Engineer: What surface does this minibinder cover? The target is a MarR family DNA-binding transcriptional regulator from Paenibacillus.

Target sequence: MSDLNIDKELTWLISDHMTEYVIAFAKIIDNEVSASQYFILQTIEESGPKTSSELAALLGVSLPAITNLTNKLETKGYVERQVMHEDRRNIRVMITAQGKAIVERMQEKHCKLSESLLTTFSQEEKERLVLAYRKMIQVLKQEAGMQTVDREKAE

Starting binder: MSSSSESRIERAGLRGAYYMIQHAKRRGGDEEKFREIADAFRSLFADFVDDLEEFDRSLEEAVQEALDR

The predicted pose of the binder on its target:
Amino acid sequence: MSDLNIDKELTWLISDHMTEYVIAFAKIIDNEVSASQYFILQTIEESGPKTSSELAALLGVSLPAITNLTNKLETKGYVERQVMHEDRRNIRVMITAQGKAIVERMQEKHCKLSESLLTTFSQEEKERLVLAYRKMIQVLKQEAGMQTVDREKAE
Amino acid sequence: MSSSSESRIERAGLRGAYYMIQHAKRRGGDEEKFREIADAFRSLFADFVDDLEEFDRSLEEAVQEALDR
Repeated sequence: MSDLNIDKELTWLISDHMTEYVIAFAKIIDNEVSASQYFILQTIEESGPKTSSELAALLGVSLPAITNLTNKLETKGYVERQVMHEDRRNIRVMITAQGKAIVERMQEKHCKLSESLLTTFSQEEKERLVLAYRKMIQVLKQEAGMQTVDREKAE
Repeated sequence: MSSSSESRIERAGLRGAYYMIQHAKRRGGDEEKFREIADAFRSLFADFVDDLEEFDRSLEEAVQEALDR
């Protein structure tokens, strides 16, 4: 093997994997909800009830966009709004049982998308992959933050 | 051509699309692959953008930039 850098090959494979995964994921999402609606439902399911302002901040989108999307989800029966007893002006968006069912079905489709990858790995290999992915994700988050600062200066 | 996007997720979508299309170009991808990536990002982000026509134009610019030398 020449001086070929395994880091170079890994970099290419990571990007190839991400590219193909994004394409495949986009094809899966459109069955019952839009991608934006799924992200809202997933966020509430994972983090609990949220105000529209909290959702807008978490997702990095405008308040009117979140309000419109949550109204559509409410009409479909996937979320509901509740006034919290302690603050009647504190309206929170809550996921319903029907909304939880959507998240579960989409998670199942995600699992099937990855199934061929996971079935070929031993338990030991899966444990190593978990560690590797955690490290890669953490490094990428740190570098994205650093690049954002540098881009602001360079622009 | 600057983006007029104001949301964080809209900006992330355009940056992701540019990155993946350029990566596909470096891997020897063709126009069909570039458009497949752009279509995926349109599908994933359309509801989050205020001006879908401008978002589509930015995606098309990314494809055209990859086709140029």

Analyst: It covers a mostly helical surface, from target Trp12 to Ile40 and from Leu59 to Lys72, where hydrophobic patches lie among charged residues. Every structure here, and every gain, loss or tie, is computed rather than measured.

Engineer: The first candidate changes binder Ile9 to Leu and Asp47 to Glu. Ile9 rests on target Val61, while Asp47 hydrogen-bonds to target Ser34 and Ser36 and touches Leu69.

Analyst: It outperforms the start in silico and becomes the incumbent. Leu9 adds a backbone hydrogen bond to target Gly60, whose backbone binder Ser7 now also engages. Glu47 trades Ser36 for a salt bridge with target Lys72, plausibly through longer reach, though either change could explain the gain.

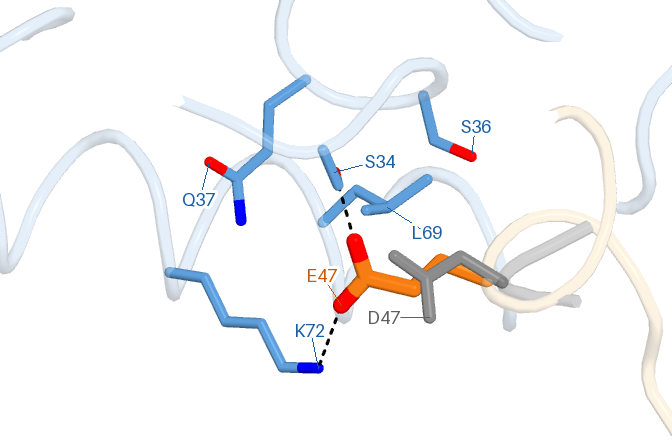
Asp47 to Glu, with the old side chain gray, the new one orange, and target residues including Ser34 and Lys72 blue. In every panel, a dashed line is a polar contact in that particular model; some don't hold up in repeat predictions, and the text doesn't count them.

Engineer: What about Ser7 to Thr, in the binder loop touching target Gly60 and Val61?

Analyst: The score is about level, so the incumbent stays. Threonine's extra methyl comes with an added contact, target Ser62, but no evident benefit.

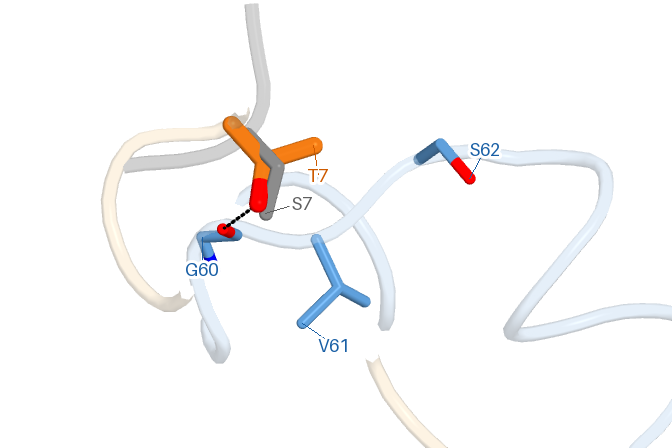
Ser7 to Thr beside target Gly60, Val61 and Ser62.

Engineer: And Glu47 to Arg, where the binder pairs with target Lys72?

Analyst: It is predicted to impair binding severely. No reliable pose emerges, but a positive charge would probably repel that lysine.

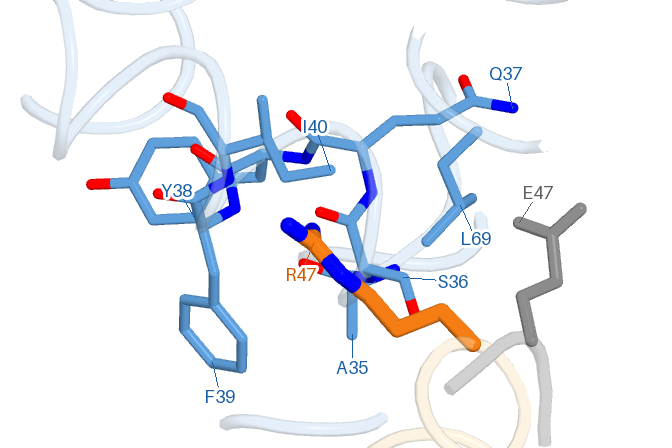
Arg replacing Glu47, overlaid on the earlier pose, near target Ser36, Gln37 and Leu69.

Engineer: Binder Ser43, in the second helix, hydrogen-bonds to target Asp30. How does Ser43 to Arg fare?

Analyst: It roughly ties in silico and is not kept. Arginine only grazes target Ala26, Lys27 and Ala35, suggesting the serine's bond is dispensable.

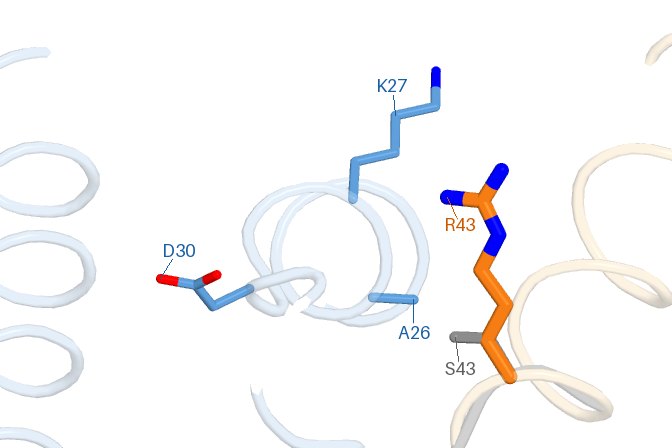
Ser43 to Arg with target Ala26, Lys27 and Asp30.

Engineer: On that helix, Glu36 lies against target Ile23 and forms a salt bridge with Lys27. What of Glu36 to Arg?

Analyst: That candidate is inferior by the score. Arginine keeps the Ile23 contact but sits near Lys27, where like charges presumably repel. Binder Ser7 and Ser43 also lose their hydrogen bonds.

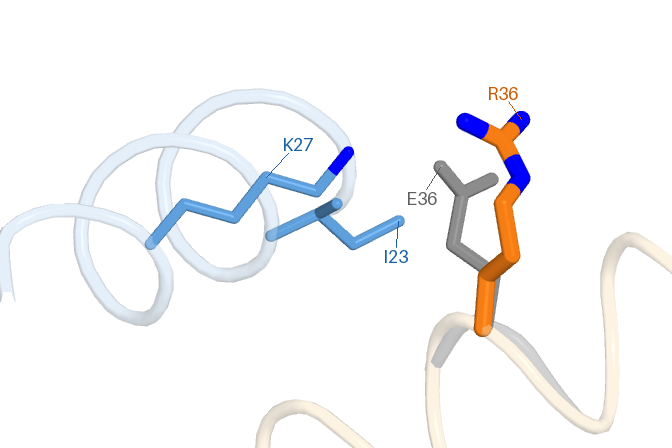
Glu36 to Arg beside target Ile23 and Lys27.

Engineer: Suppose Glu36 to Leu comes with Ile37 to Ala, whose isoleucine touches target Thr19.

Analyst: The pair underperforms badly in silico, with no dependable placement. Removing a salt bridge and shrinking a packing side chain could both contribute.

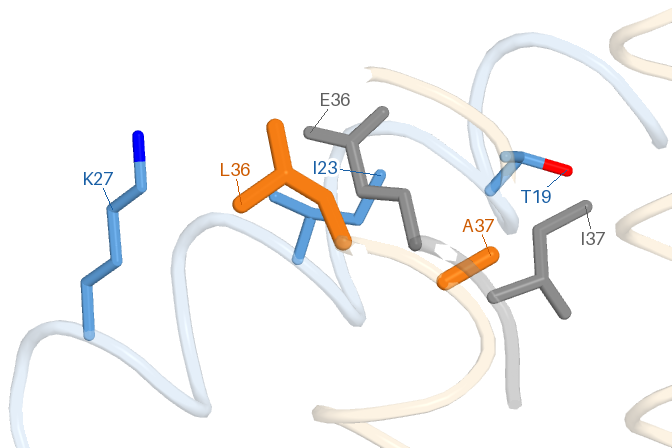
Glu36 to Leu and Ile37 to Ala with target Thr19, Ile23 and Lys27.

Engineer: Next come His23 to Lys, Lys33 to His and Asp50 to Tyr. His23, in the binder's first helix, contacts target Trp12 and Ser15 and hydrogen-bonds to Asp16. Lys33 pairs with target Glu20, and loop residue Asp50 bonds to target Ser62.

Analyst: Together they are far inferior by the score. The pose is uncertain; several polar interactions may be disrupted, and no single change can be blamed.

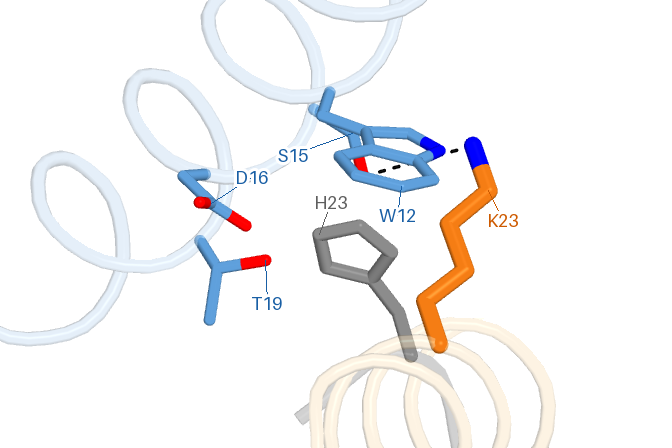
His23 to Lys near target Trp12, Ser15 and Asp16.

Engineer: How about Glu47 to His, at the contact with target Ser34, Leu69 and Lys72?

Analyst: It is predicted to impair binding greatly, and no trustworthy pose results. Histidine is mostly neutral, so both replacements of this glutamate suggest that its negative charge matters.

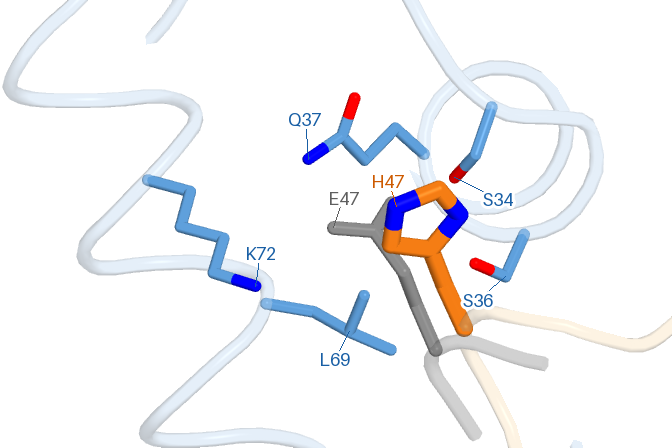
Glu47 to His near target Ser34, Leu69 and Lys72.

Engineer: Binder Met20, in the first helix, lies against target Met18 and Val22. What does Met20 to Leu do?

Analyst: It is superior by the score and carries forward. Leucine retains only Met18, so contacts do not explain the gain. A less flexible side chain may cost less to hold in place.

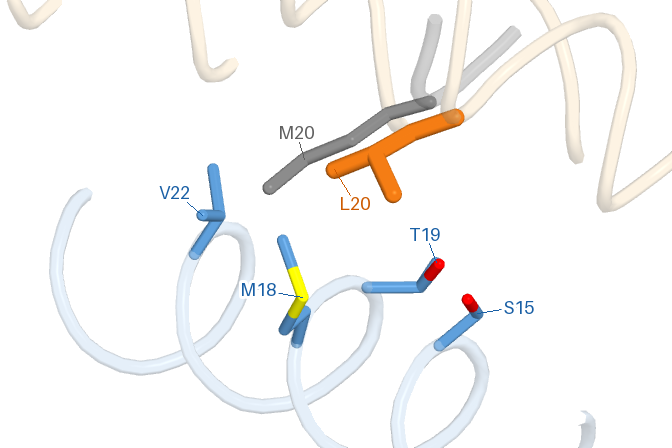
Met20 to Leu beside target Met18 and Val22.

Engineer: And Lys33 to Gln, at the salt bridge with target Glu20?

Analyst: This underperforms the incumbent in silico. Glutamine scarcely reaches Glu20, and the lost charge pairing probably outweighs new packing by binder Tyr19 and Arg27 on target Ser15 and Asp16.

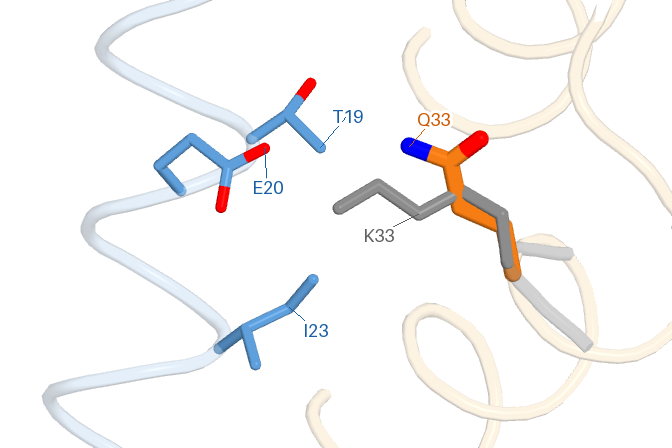
Lys33 to Gln with target Thr19, Glu20 and Ile23.

Engineer: Consider His23 to Gln with Leu44 to Gly. The histidine bonds to target Asp16, and the leucine covers target Phe25 and Ala26.

Analyst: The candidate is much inferior by the score and cannot be placed with confidence. Glycine removes hydrophobic bulk and may loosen the helix, though losing the histidine could matter too.

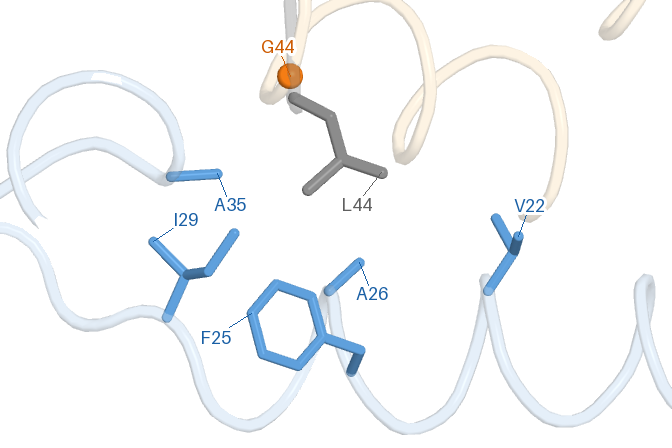
Leu44 to Gly near target Phe25 and Ala26.

Engineer: Now take Ser7 to Thr, Tyr18 to His and Ala46 to Gly. In this incumbent Ser7 only touches target Val61, and the other two lack stable target contacts.

Analyst: The combination is predicted to improve binding and becomes the incumbent. Thr7 bonds to the backbone of target Gly60 and touches Val61 and Ser62. Binder Tyr19 gains packing on target Ser15, and binder Phe48 on target Ile40. Threonine alone is neutral in the earlier background, so credit remains unassigned.

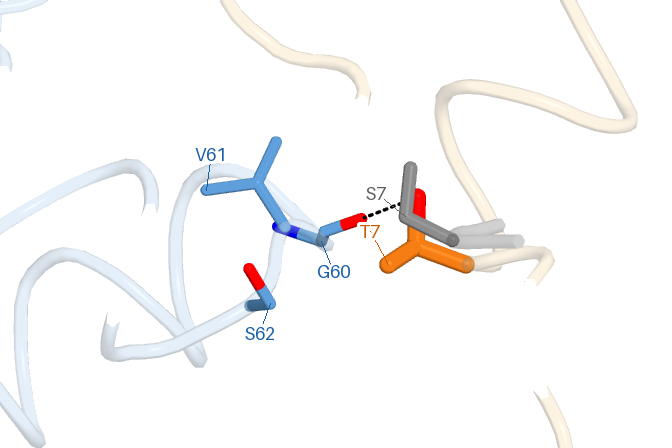
Ser7 to Thr with target Gly60, Val61 and Ser62.

Engineer: What about Glu32 to Ala, at a second-helix position with no lasting target contact?

Analyst: Predicted binding is essentially unchanged, and Glu32 stays. Alanine does not engage the target either, which likely explains the tie.

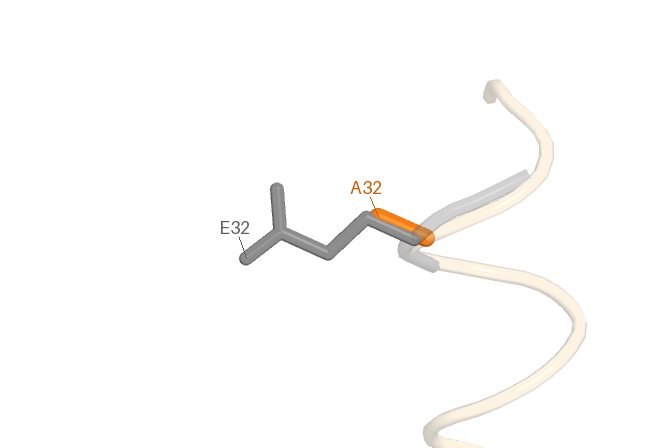
Glu32 to Ala, with no target residue close enough to draw.

Engineer: And Glu53 to Asp, in the binder's third helix, also off the interface?

Analyst: It scores about the same and is not adopted. Aspartate keeps the charge and likewise finds no steady partner.

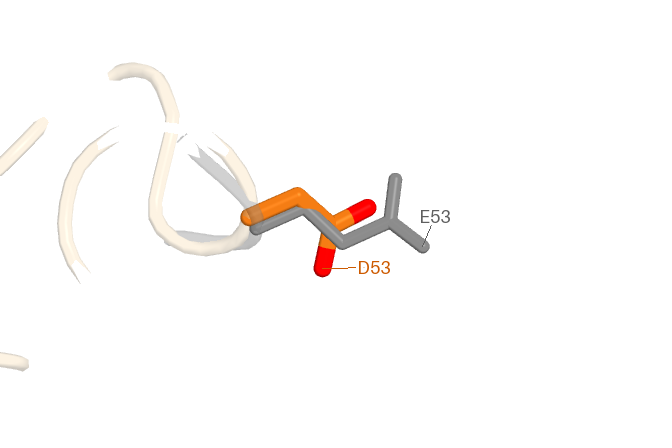
Glu53 to Asp, with no target residue within drawing range.

Engineer: Another candidate combines Thr7 to Ala and His23 to Met. The old residues hydrogen-bond to target Gly60 and Asp16, respectively.

Analyst: In silico it underperforms by a wide margin. Ala7 disengages, and Met23 keeps target Trp12 and Ser15 but loses Asp16. Binder Tyr19 also releases target Ser15, and binder Phe48 releases target Ile40. Lost hydrogen bonding at either changed site may be responsible.

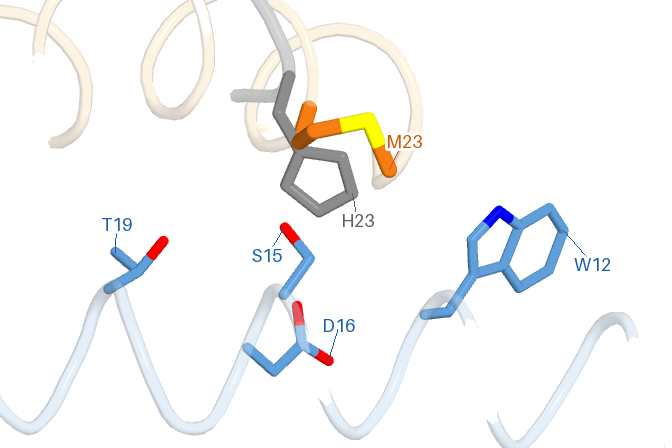
His23 to Met near target Trp12, Ser15 and Asp16.

Engineer: How do Tyr19 to Leu and Phe45 to Lys fare? Tyr19 touches and hydrogen-bonds to target Ser15, while Phe45 has no persistent target contact.

Analyst: They are predicted to impair binding sharply. Leu19 loses hold of the target, and Lys45 merely brushes target Ser36. The missing tyrosine could be the cause, or lysine could disturb the binder's own packing.

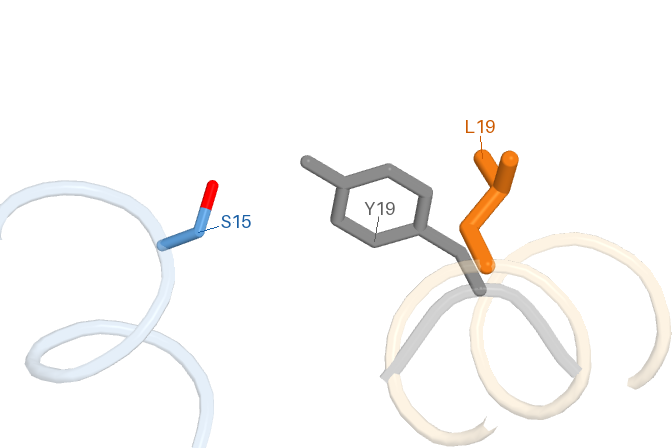
Tyr19 to Leu beside target Ser15.

Engineer: What does Lys33 to Gln do in this incumbent, where lysine still pairs with target Glu20?

Analyst: It is again inferior by the score. Glutamine holds no stable contact, supporting a role for the salt bridge.

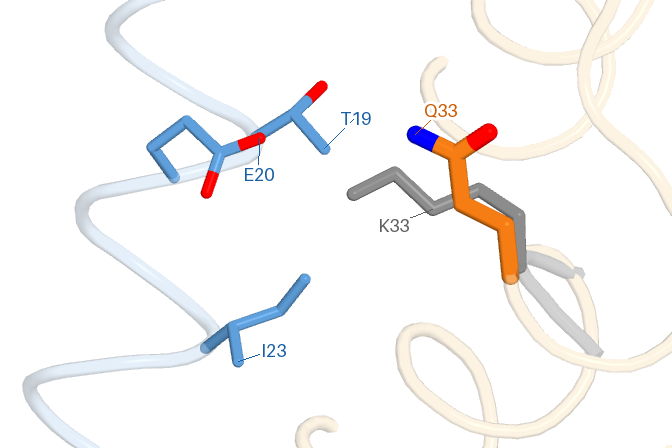
Lys33 to Gln near target Thr19, Glu20 and Ile23.

Engineer: And Gln22 to Arg, at a first-helix position without a regular target partner?

Analyst: It performs comparably in silico, so the incumbent stands. Arginine finds no partner either.

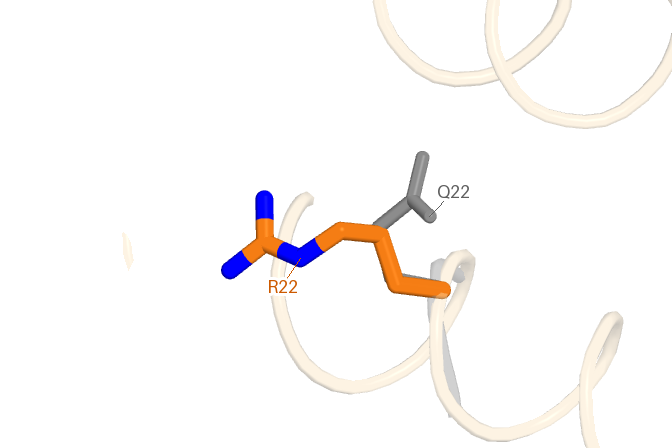
Gln22 to Arg, with no target residue near enough to show.

Engineer: Which design is best overall?

Analyst: The one carrying Ser7 to Thr, Ile9 to Leu, Tyr18 to His, Met20 to Leu, Ala46 to Gly and Asp47 to Glu. It far outperforms the start in silico, with a confidently predicted interface.

Final binder: MSSSSETRLERAGLRGAHYLIQHAKRRGGDEEKFREIADAFRSLFGEFVDDLEEFDRSLEEAVQEALDR

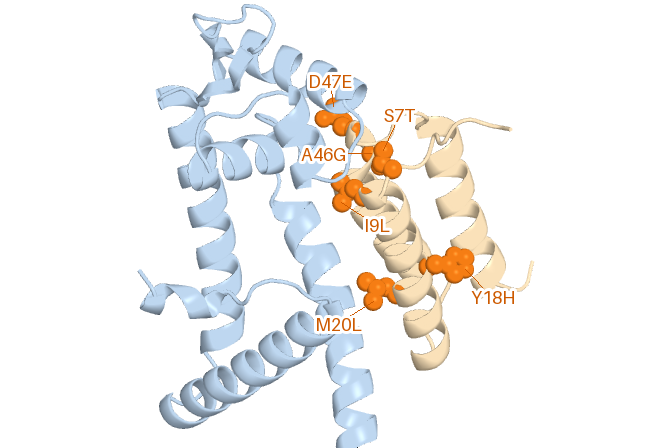
The final complex, with the target pale blue, the binder pale orange and side chains differing from the start as orange spheres.

Engineer: So what does this target want from a binder?

Analyst: The predictions most clearly favor complementary charges: binder Glu47 facing target Lys72, binder Glu36 facing target Lys27, and binder Lys33 facing target Glu20. They also prefer leucine to methionine at binder position 20, against target Met18.

Combined changes give less direct support to hydrogen-bonding rings at binder Tyr19 and His23, by target Ser15 and Asp16, and to hydrophobic bulk at binder Ile37 and Leu44. In the model, binder Thr7 and Leu9 hold the target's Gly60 loop, and binder Phe48 covers target Phe39, Ile40, Val61 and Leu69.

The predictions argue against reversing or neutralizing the paired charges, and more tentatively against replacing those rings or trimming the hydrophobic side chains. Single changes to polar residues off the interface make little difference.